The site on MLP-like protein 328 (MLP328) from Arabidopsis thaliana posed a problem of mixed chemistry. Its strands, helix and loops presented acidic, basic and small polar side chains among hydrophobic ones, so a binder had to cover the nonpolar patches while paying for the water it displaced from their neighbours.

The target sequence was: MATSGTYVTEVPLKGSAEKHYKRWRSENHLFPDAIGHHIQGVTIHDGEWDSHGAIKIWNYTCDGKPEVFKERREIDDENMAVTFRGLEGHVMEQLKVYDVIFQFIQKSPDDIICKITMIWEKQNDDMPEPSNYMKFVKSLAADMDDHVLKA

The starting binder, a nanobody (VHH), was: AVQLQASGGGFVQPGGSLRLSCAASGFTFDEYAMGWFRQAPGKEREFVSAISWYGDTTYYADSVKGRFTISRDNSKNTVYLQMNSLRAEDTATYYCAADEWIRFKRYDQYEYWGQGTQVTVSS

Predicted complex (target, then binder):
Amino acid sequence: MATSGTYVTEVPLKGSAEKHYKRWRSENHLFPDAIGHHIQGVTIHDGEWDSHGAIKIWNYTCDGKPEVFKERREIDDENMAVTFRGLEGHVMEQLKVYDVIFQFIQKSPDDIICKITMIWEKQNDDMPEPSNYMKFVKSLAADMDDHVLKA
Amino acid sequence: AVQLQASGGGFVQPGGSLRLSCAASGFTFDEYAMGWFRQAPGKEREFVSAISWYGDTTYYADSVKGRFTISRDNSKNTVYLQMNSLRAEDTATYYCAADEWIRFKRYDQYEYWGQGTQVTVSS
């Protein structure tokens, strides 16, 4: 009996929603230099850095453990949202569905919200809920904040 | 100790209004999402509404959209549910709950729960 669910949270950020969105949409190659304690590498498996439907591989550290994640992204420029659909990786050993949506919303000239939605389904009832991965992606958005304003 | 104290329930005629309050203590309120749930006798607990910790994102069950409004005041550690155009089917015990995230499935998995307040809608 598989269990599934959806998590939603918000991360307040500063500056321009468009610049934050561009970082997550198109500039993932800048992540290791900006937040290298979380993300050690991002590589293109298929497509381009800025392509809808591109497949990228992430090397990251979550809860002190190095992991690998392969995703196909969907780009929604009208809503400034990018979806990472899980294909392969350590997280996919726990989850058969793992989709993460980052949406950037301008609230005022200098204030933004990053809304994070995680859609998940466990591989089986014995697997933990992905709350650790939700904490991880929230921290990525928060820590990236200081590295976007300079662009 | 964590406490969620729901209040503001009562008896009301159909079409009437009530405002529920949930005062929170014992945790960092402005880091938690808040939800309202309800349970009628003989039925399962069901989702009513939720609000993100920052307050910008709200969700409503289809059965209450347009009639209920969730809000929060982080300075008072309180979440509210304004219930308008009440109907007999809204009769239930209303519970507030807190968790790090808004959850749509596995409502029983919320970290903290209040004891509830009774809402009775009767002509």

All structures and effects described here came from computational prediction, and none was measured. Residues are numbered sequentially along each chain, without an antibody numbering scheme. Each design made one swap in the baseline, meaning the best design up to that point.

The first swap, Y54A, cut an aromatic side chain in the binder's CDR2 down to a methyl group. Tyr54 had no assignable contacts, because the starting nanobody could not be placed reliably on the target. The design ranked about the same and was set aside. Its placement was also uncertain, which suggested that removing the ring was not enough to settle the interface.

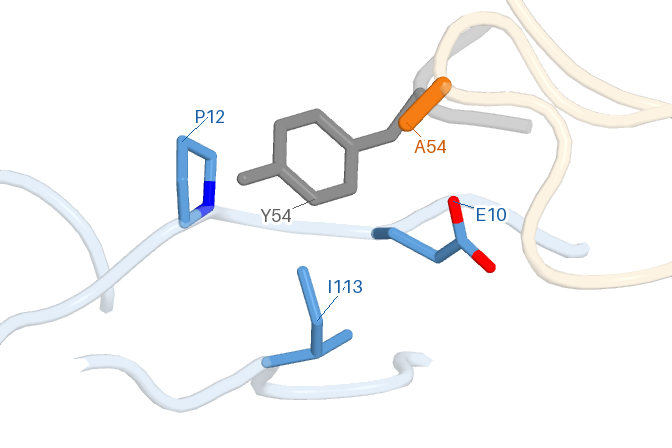
Y54A is shown near target Glu10, Pro12 and Ile113, with the old side chain in gray, the new one in orange and target residues in blue. These views use one predicted model apiece and draw its polar contacts as dashes; the text goes by what most predictions agree on, which may be fewer bonds.

In CDR3, E100Q replaced the binder's Glu100, whose partners were likewise unknown, with a neutral amide of similar size. Predicted affinity fell, and the starting sequence remained the baseline. No dependable binding geometry emerged, so the contacts could not explain the loss, although the negative charge may have been useful.

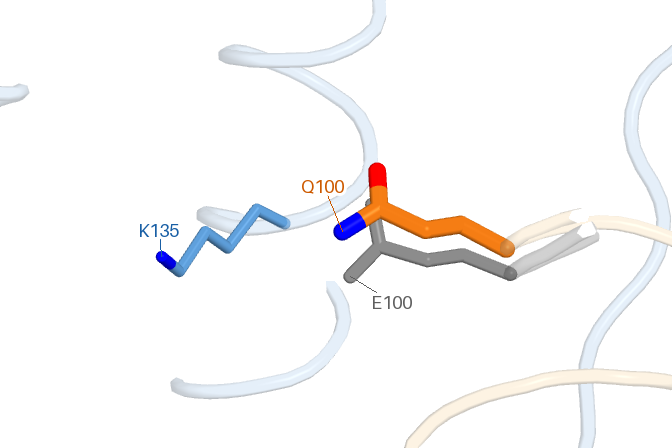
The E100Q swap is shown with target Lys135.

Y54S returned to the binder's Tyr54, still without defined contacts, and put a small hydroxyl-bearing side chain there. This design ranked far better and became the baseline. The nanobody now took up a well-defined position, with Ser54 hydrogen-bonded to Glu10 on a target strand. Since alanine had removed the same ring to no effect, the gain probably depended on a hydroxyl held close to the backbone, at a suitable distance from the acid.

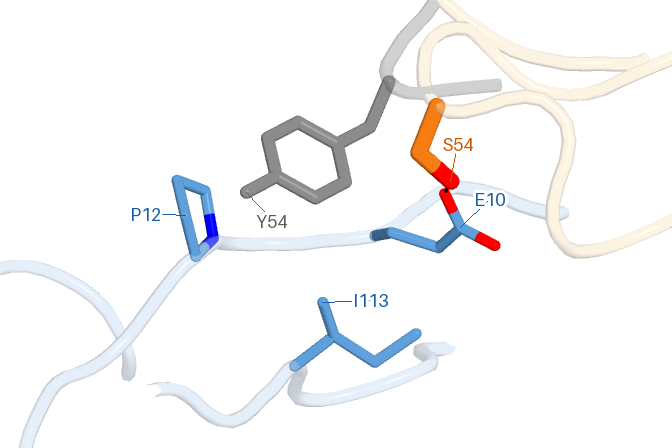
Y54S is drawn alongside target Glu10, Pro12 and Ile113.

R103Y altered a CDR3 arginine that lay against the target's Tyr7 and formed a salt bridge with its Glu129. Predicted binding was sharply reduced, so Arg103 stayed. With tyrosine there, the complex could no longer be modelled with confidence. A ring could in principle have covered Tyr7, but it carried no charge to pair with Glu129, and losing that pairing was the likely cause.

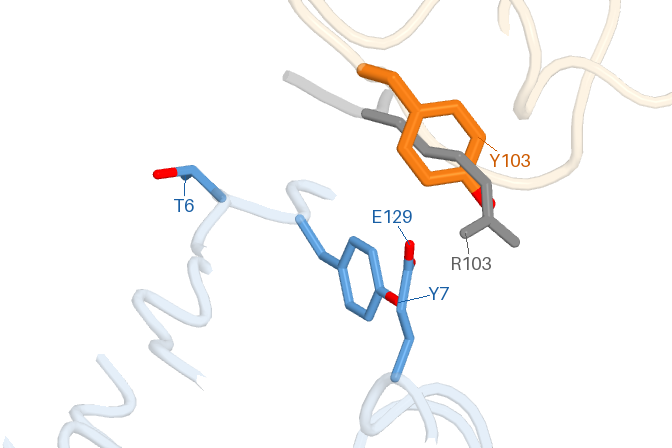
R103Y appears with target Thr6, Tyr7 and Glu129.

S54D put a carboxylate in place of the binder's serine hydroxyl, at the position that hydrogen-bonded to target Glu10. The design ranked far worse and was dropped. The nanobody again lacked a reliable placement. Aspartate is fairly small, but its side chain normally cannot donate a hydrogen bond, and its charge probably repelled Glu10.

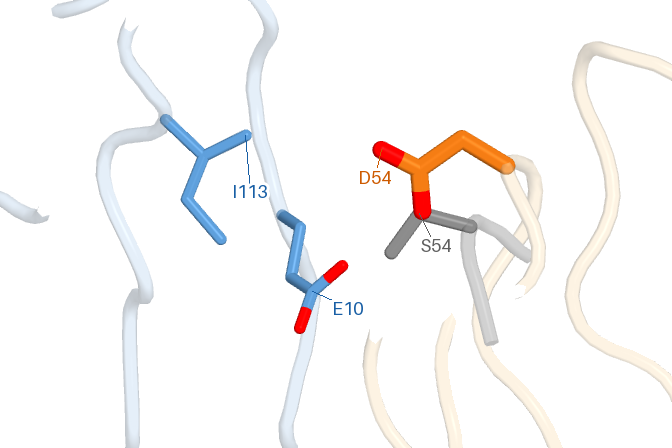
S54D is shown beside target Glu10 and Ile113.

K105G removed the side chain of Lys105 in CDR3, a residue that had hydrogen-bonded to target Ser4 and rested against Ser4 and Gly5. Predicted affinity rose, and the swap joined Y54S in the baseline. Gly105 only grazed those two residues, so direct contacts did not account for the gain. Glycine may have let the loop adopt a more comfortable backbone shape, or spared it the cost of confining a long, charged side chain.

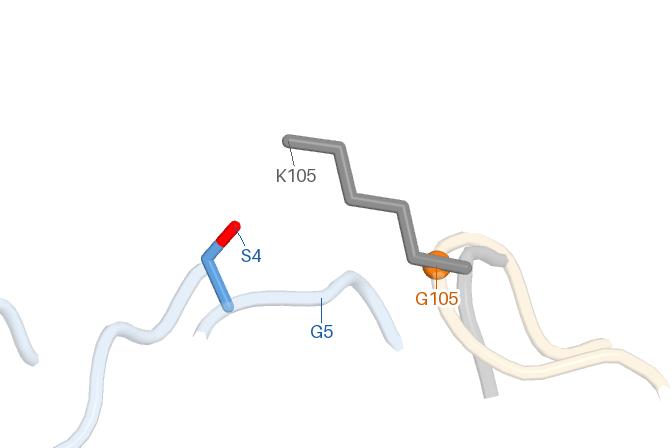
K105G is pictured with target Ser4 and Gly5.

With S54K, a long, positively charged side chain replaced the binder's Ser54, which still hydrogen-bonded to target Glu10. Predicted affinity was lower, and serine was kept. Lys54 lay against Glu10 and made a hydrogen bond to it involving backbone. The binder's Ser52 and Thr57 also gained contacts with Glu10, and its Glu100 formed a salt bridge with target Lys135. Lysine itself formed no salt bridge with Glu10, however. Taken with the other swaps here, this suggested that a short hydrogen-bond donor fitted better than a long side chain of complementary charge.

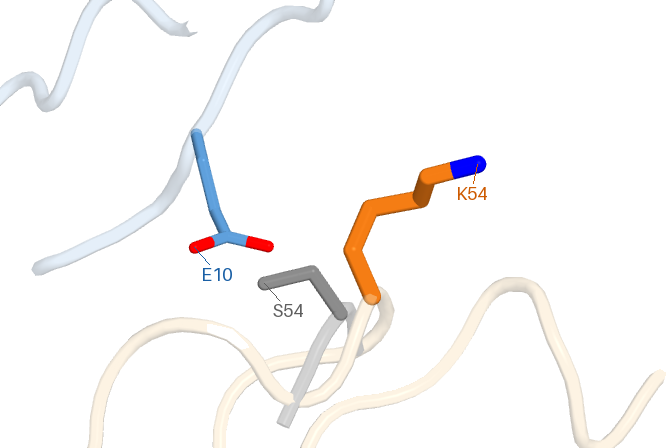
S54K is shown next to target Glu10.

F104E exchanged a CDR3 aromatic residue for an acid. Phe104 had packed against Thr6 on a target strand, and the two backbones had shared a hydrogen bond. The design probably ranked worse, and the baseline stood. Glu104 kept the backbone bond but lost the packing. New contacts appeared from the binder's Thr57, Glu100 and Arg103 to target Lys115, Thr9 and Ser131, respectively. If the decline was real, it may have reflected the loss of nonpolar cover over Thr6.

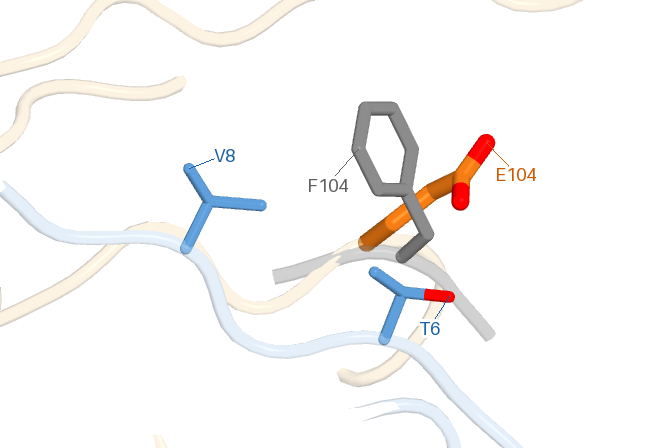
F104E is drawn with target Thr6 and Val8.

F104I replaced the same phenylalanine, with its packing and backbone bond to target Thr6, by a beta-branched hydrophobic residue. Predicted binding was essentially unchanged, and the swap was not carried forward. Ile104 held the backbone bond without packing on Thr6. Elsewhere, the binder's Arg103 gained a hydrogen bond to target Ser131, while its Tyr107 met Met1 and paired backbones with Ala2. These additions may have offset the lost packing.

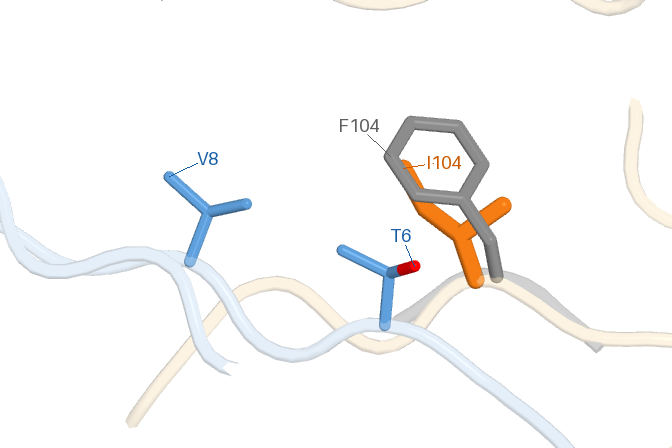
F104I appears beside target Thr6 and Val8.

F104L put leucine where the binder's Phe104 lay on target Thr6. The design ranked better and became the baseline. Unlike glutamate and isoleucine, Leu104 preserved both the backbone hydrogen bond and the packing. Leucine branches one carbon farther from the backbone than isoleucine, which may have helped it reach over the threonine. Its advantage over phenylalanine was not evident from the contacts, though a smaller, more adaptable side chain might have fitted with less strain.

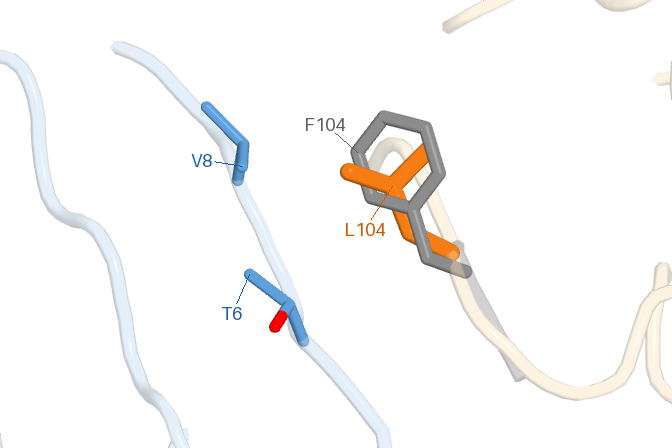
F104L is shown against target Thr6 and Val8.

Farther along CDR3, R106W placed an indole ring where Arg106 had only brushed the target's Met1. Predicted affinity stayed about level, leaving the baseline as it was. Trp106 settled against target Ala2, and the binder's Tyr107 and Gln109 both came to lie on Met1. Chain ends are often mobile, so extra packing on the target's N-terminus was plausibly worth little.

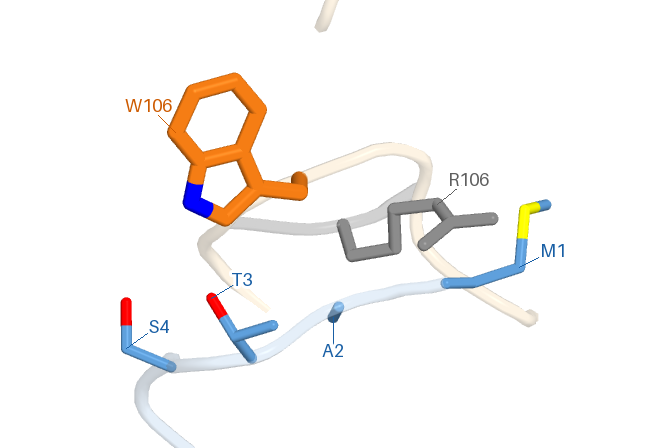
R106W is pictured with target Met1, Ala2, Thr3 and Ser4.

Y59L shortened a CDR2 side chain that had packed against target Val8. The ranking hardly moved, and Tyr59 was retained. Leu59 made only glancing contact with Val8, while the binder's Thr57 gained a backbone-mediated hydrogen bond to target Glu10 and its Arg103 a hydrogen bond to Tyr7. Either the tyrosine's packing contributed little or these new bonds made up for it.

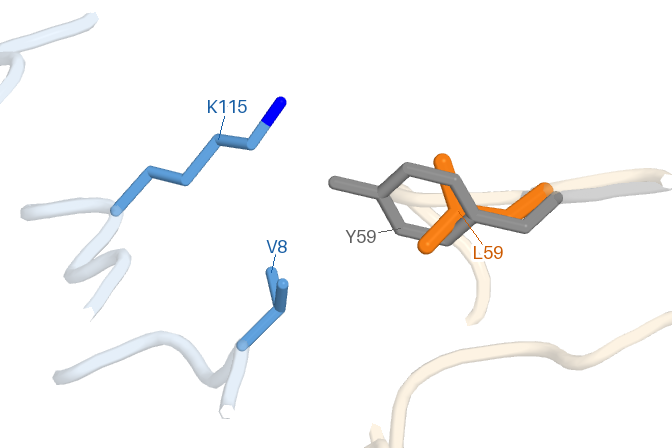
Y59L is drawn near target Val8 and Lys115.

R106S substituted a small polar residue for the binder's Arg106, whose only contact was a faint one with target Met1. Predicted binding improved, and the swap entered the baseline. Ser106 engaged different target residues, packing against Trp120 and hydrogen-bonding to Glu129, the acid that also paired with the binder's Arg103. Serine probably fitted into a space that neither arginine nor tryptophan could use, and supplied a hydrogen-bond donor there.

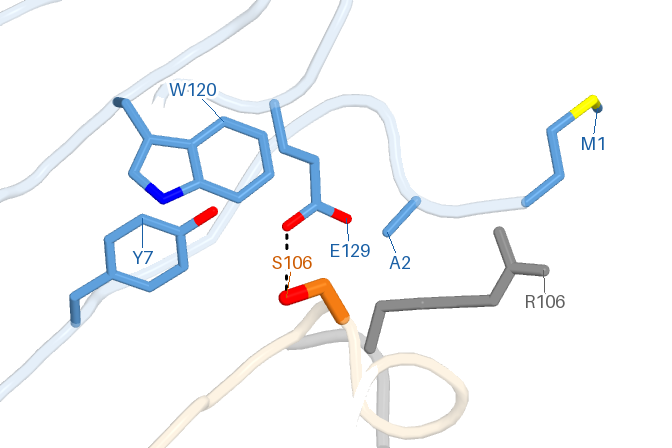
R106S is shown among target Met1, Ala2, Tyr7, Trp120 and Glu129.

D108F turned a CDR3 aspartate that lightly touched target Met1 into a phenylalanine. Predicted affinity fell, so Asp108 was kept. Phe108 found no consistent partner on the target. The neighbouring Tyr107 gained packing on target Met1 and Ala2, but the binder's Ser106 lost its hydrogen bond to Glu129. The loop appeared to have traded a useful polar bond for less valuable contact with the N-terminus.

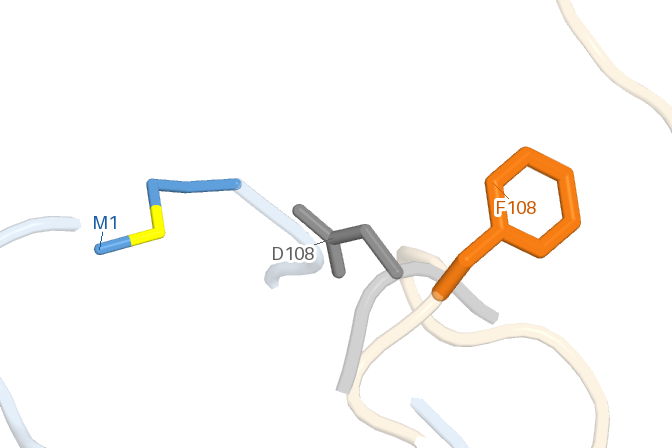
D108F appears with target Met1.

The best design overall was Y54S+F104L+K105G+R106S, which ranked far better than the start and had a confidently predicted interface.

Its sequence was: AVQLQASGGGFVQPGGSLRLSCAASGFTFDEYAMGWFRQAPGKEREFVSAISWSGDTTYYADSVKGRFTISRDNSKNTVYLQMNSLRAEDTATYYCAADEWIRLGSYDQYEYWGQGTQVTVSS

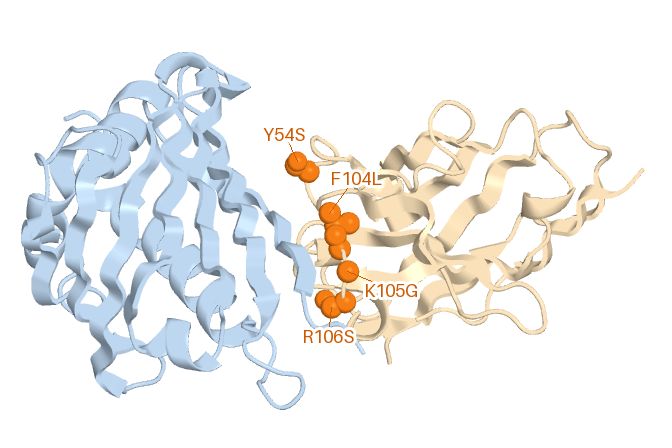
The whole final complex is shown with the target in pale blue, the binder in pale orange and the side chains that differ from the start as orange spheres.

The predictions favored a binder that ran along the target strand from Thr6 to Glu10 and gave polar partners to two target acids, Glu10 and Glu129. In CDR2, Ser52, Ser54 and Thr57 hydrogen-bonded to Glu10, while Trp53 bonded to its backbone and covered target Pro12 and Ile113. The binder's Asp56 paired with target Lys107 but also sat close to the like charge of Glu10, a compromise that was never tested. In CDR3, Ile102 and Leu104 made backbone bonds and packing contacts with target Val8 and Thr6, and Trp101 spanned Tyr7 and Thr9 on the strand and Ser131, Met134, Lys135 and Lys138 on the helix. The roles of the unchanged residues here rested on the modelled structure alone.

Among the binder positions that were varied, the predictions favored a short hydroxyl side chain at 54 and 106, arginine at 103, leucine at 104 and glycine at 105, with the acids at 100 and 108 left in place. Position 59 accepted tyrosine or leucine. They argued against bulk or charge at 54, giving up the salt bridge at 103, phenylalanine at 108 and probably an acid at 104. Added packing on the target's Met1 and Ala2 never came with higher predicted affinity, whereas serines placed beside its Glu10 and Glu129 did.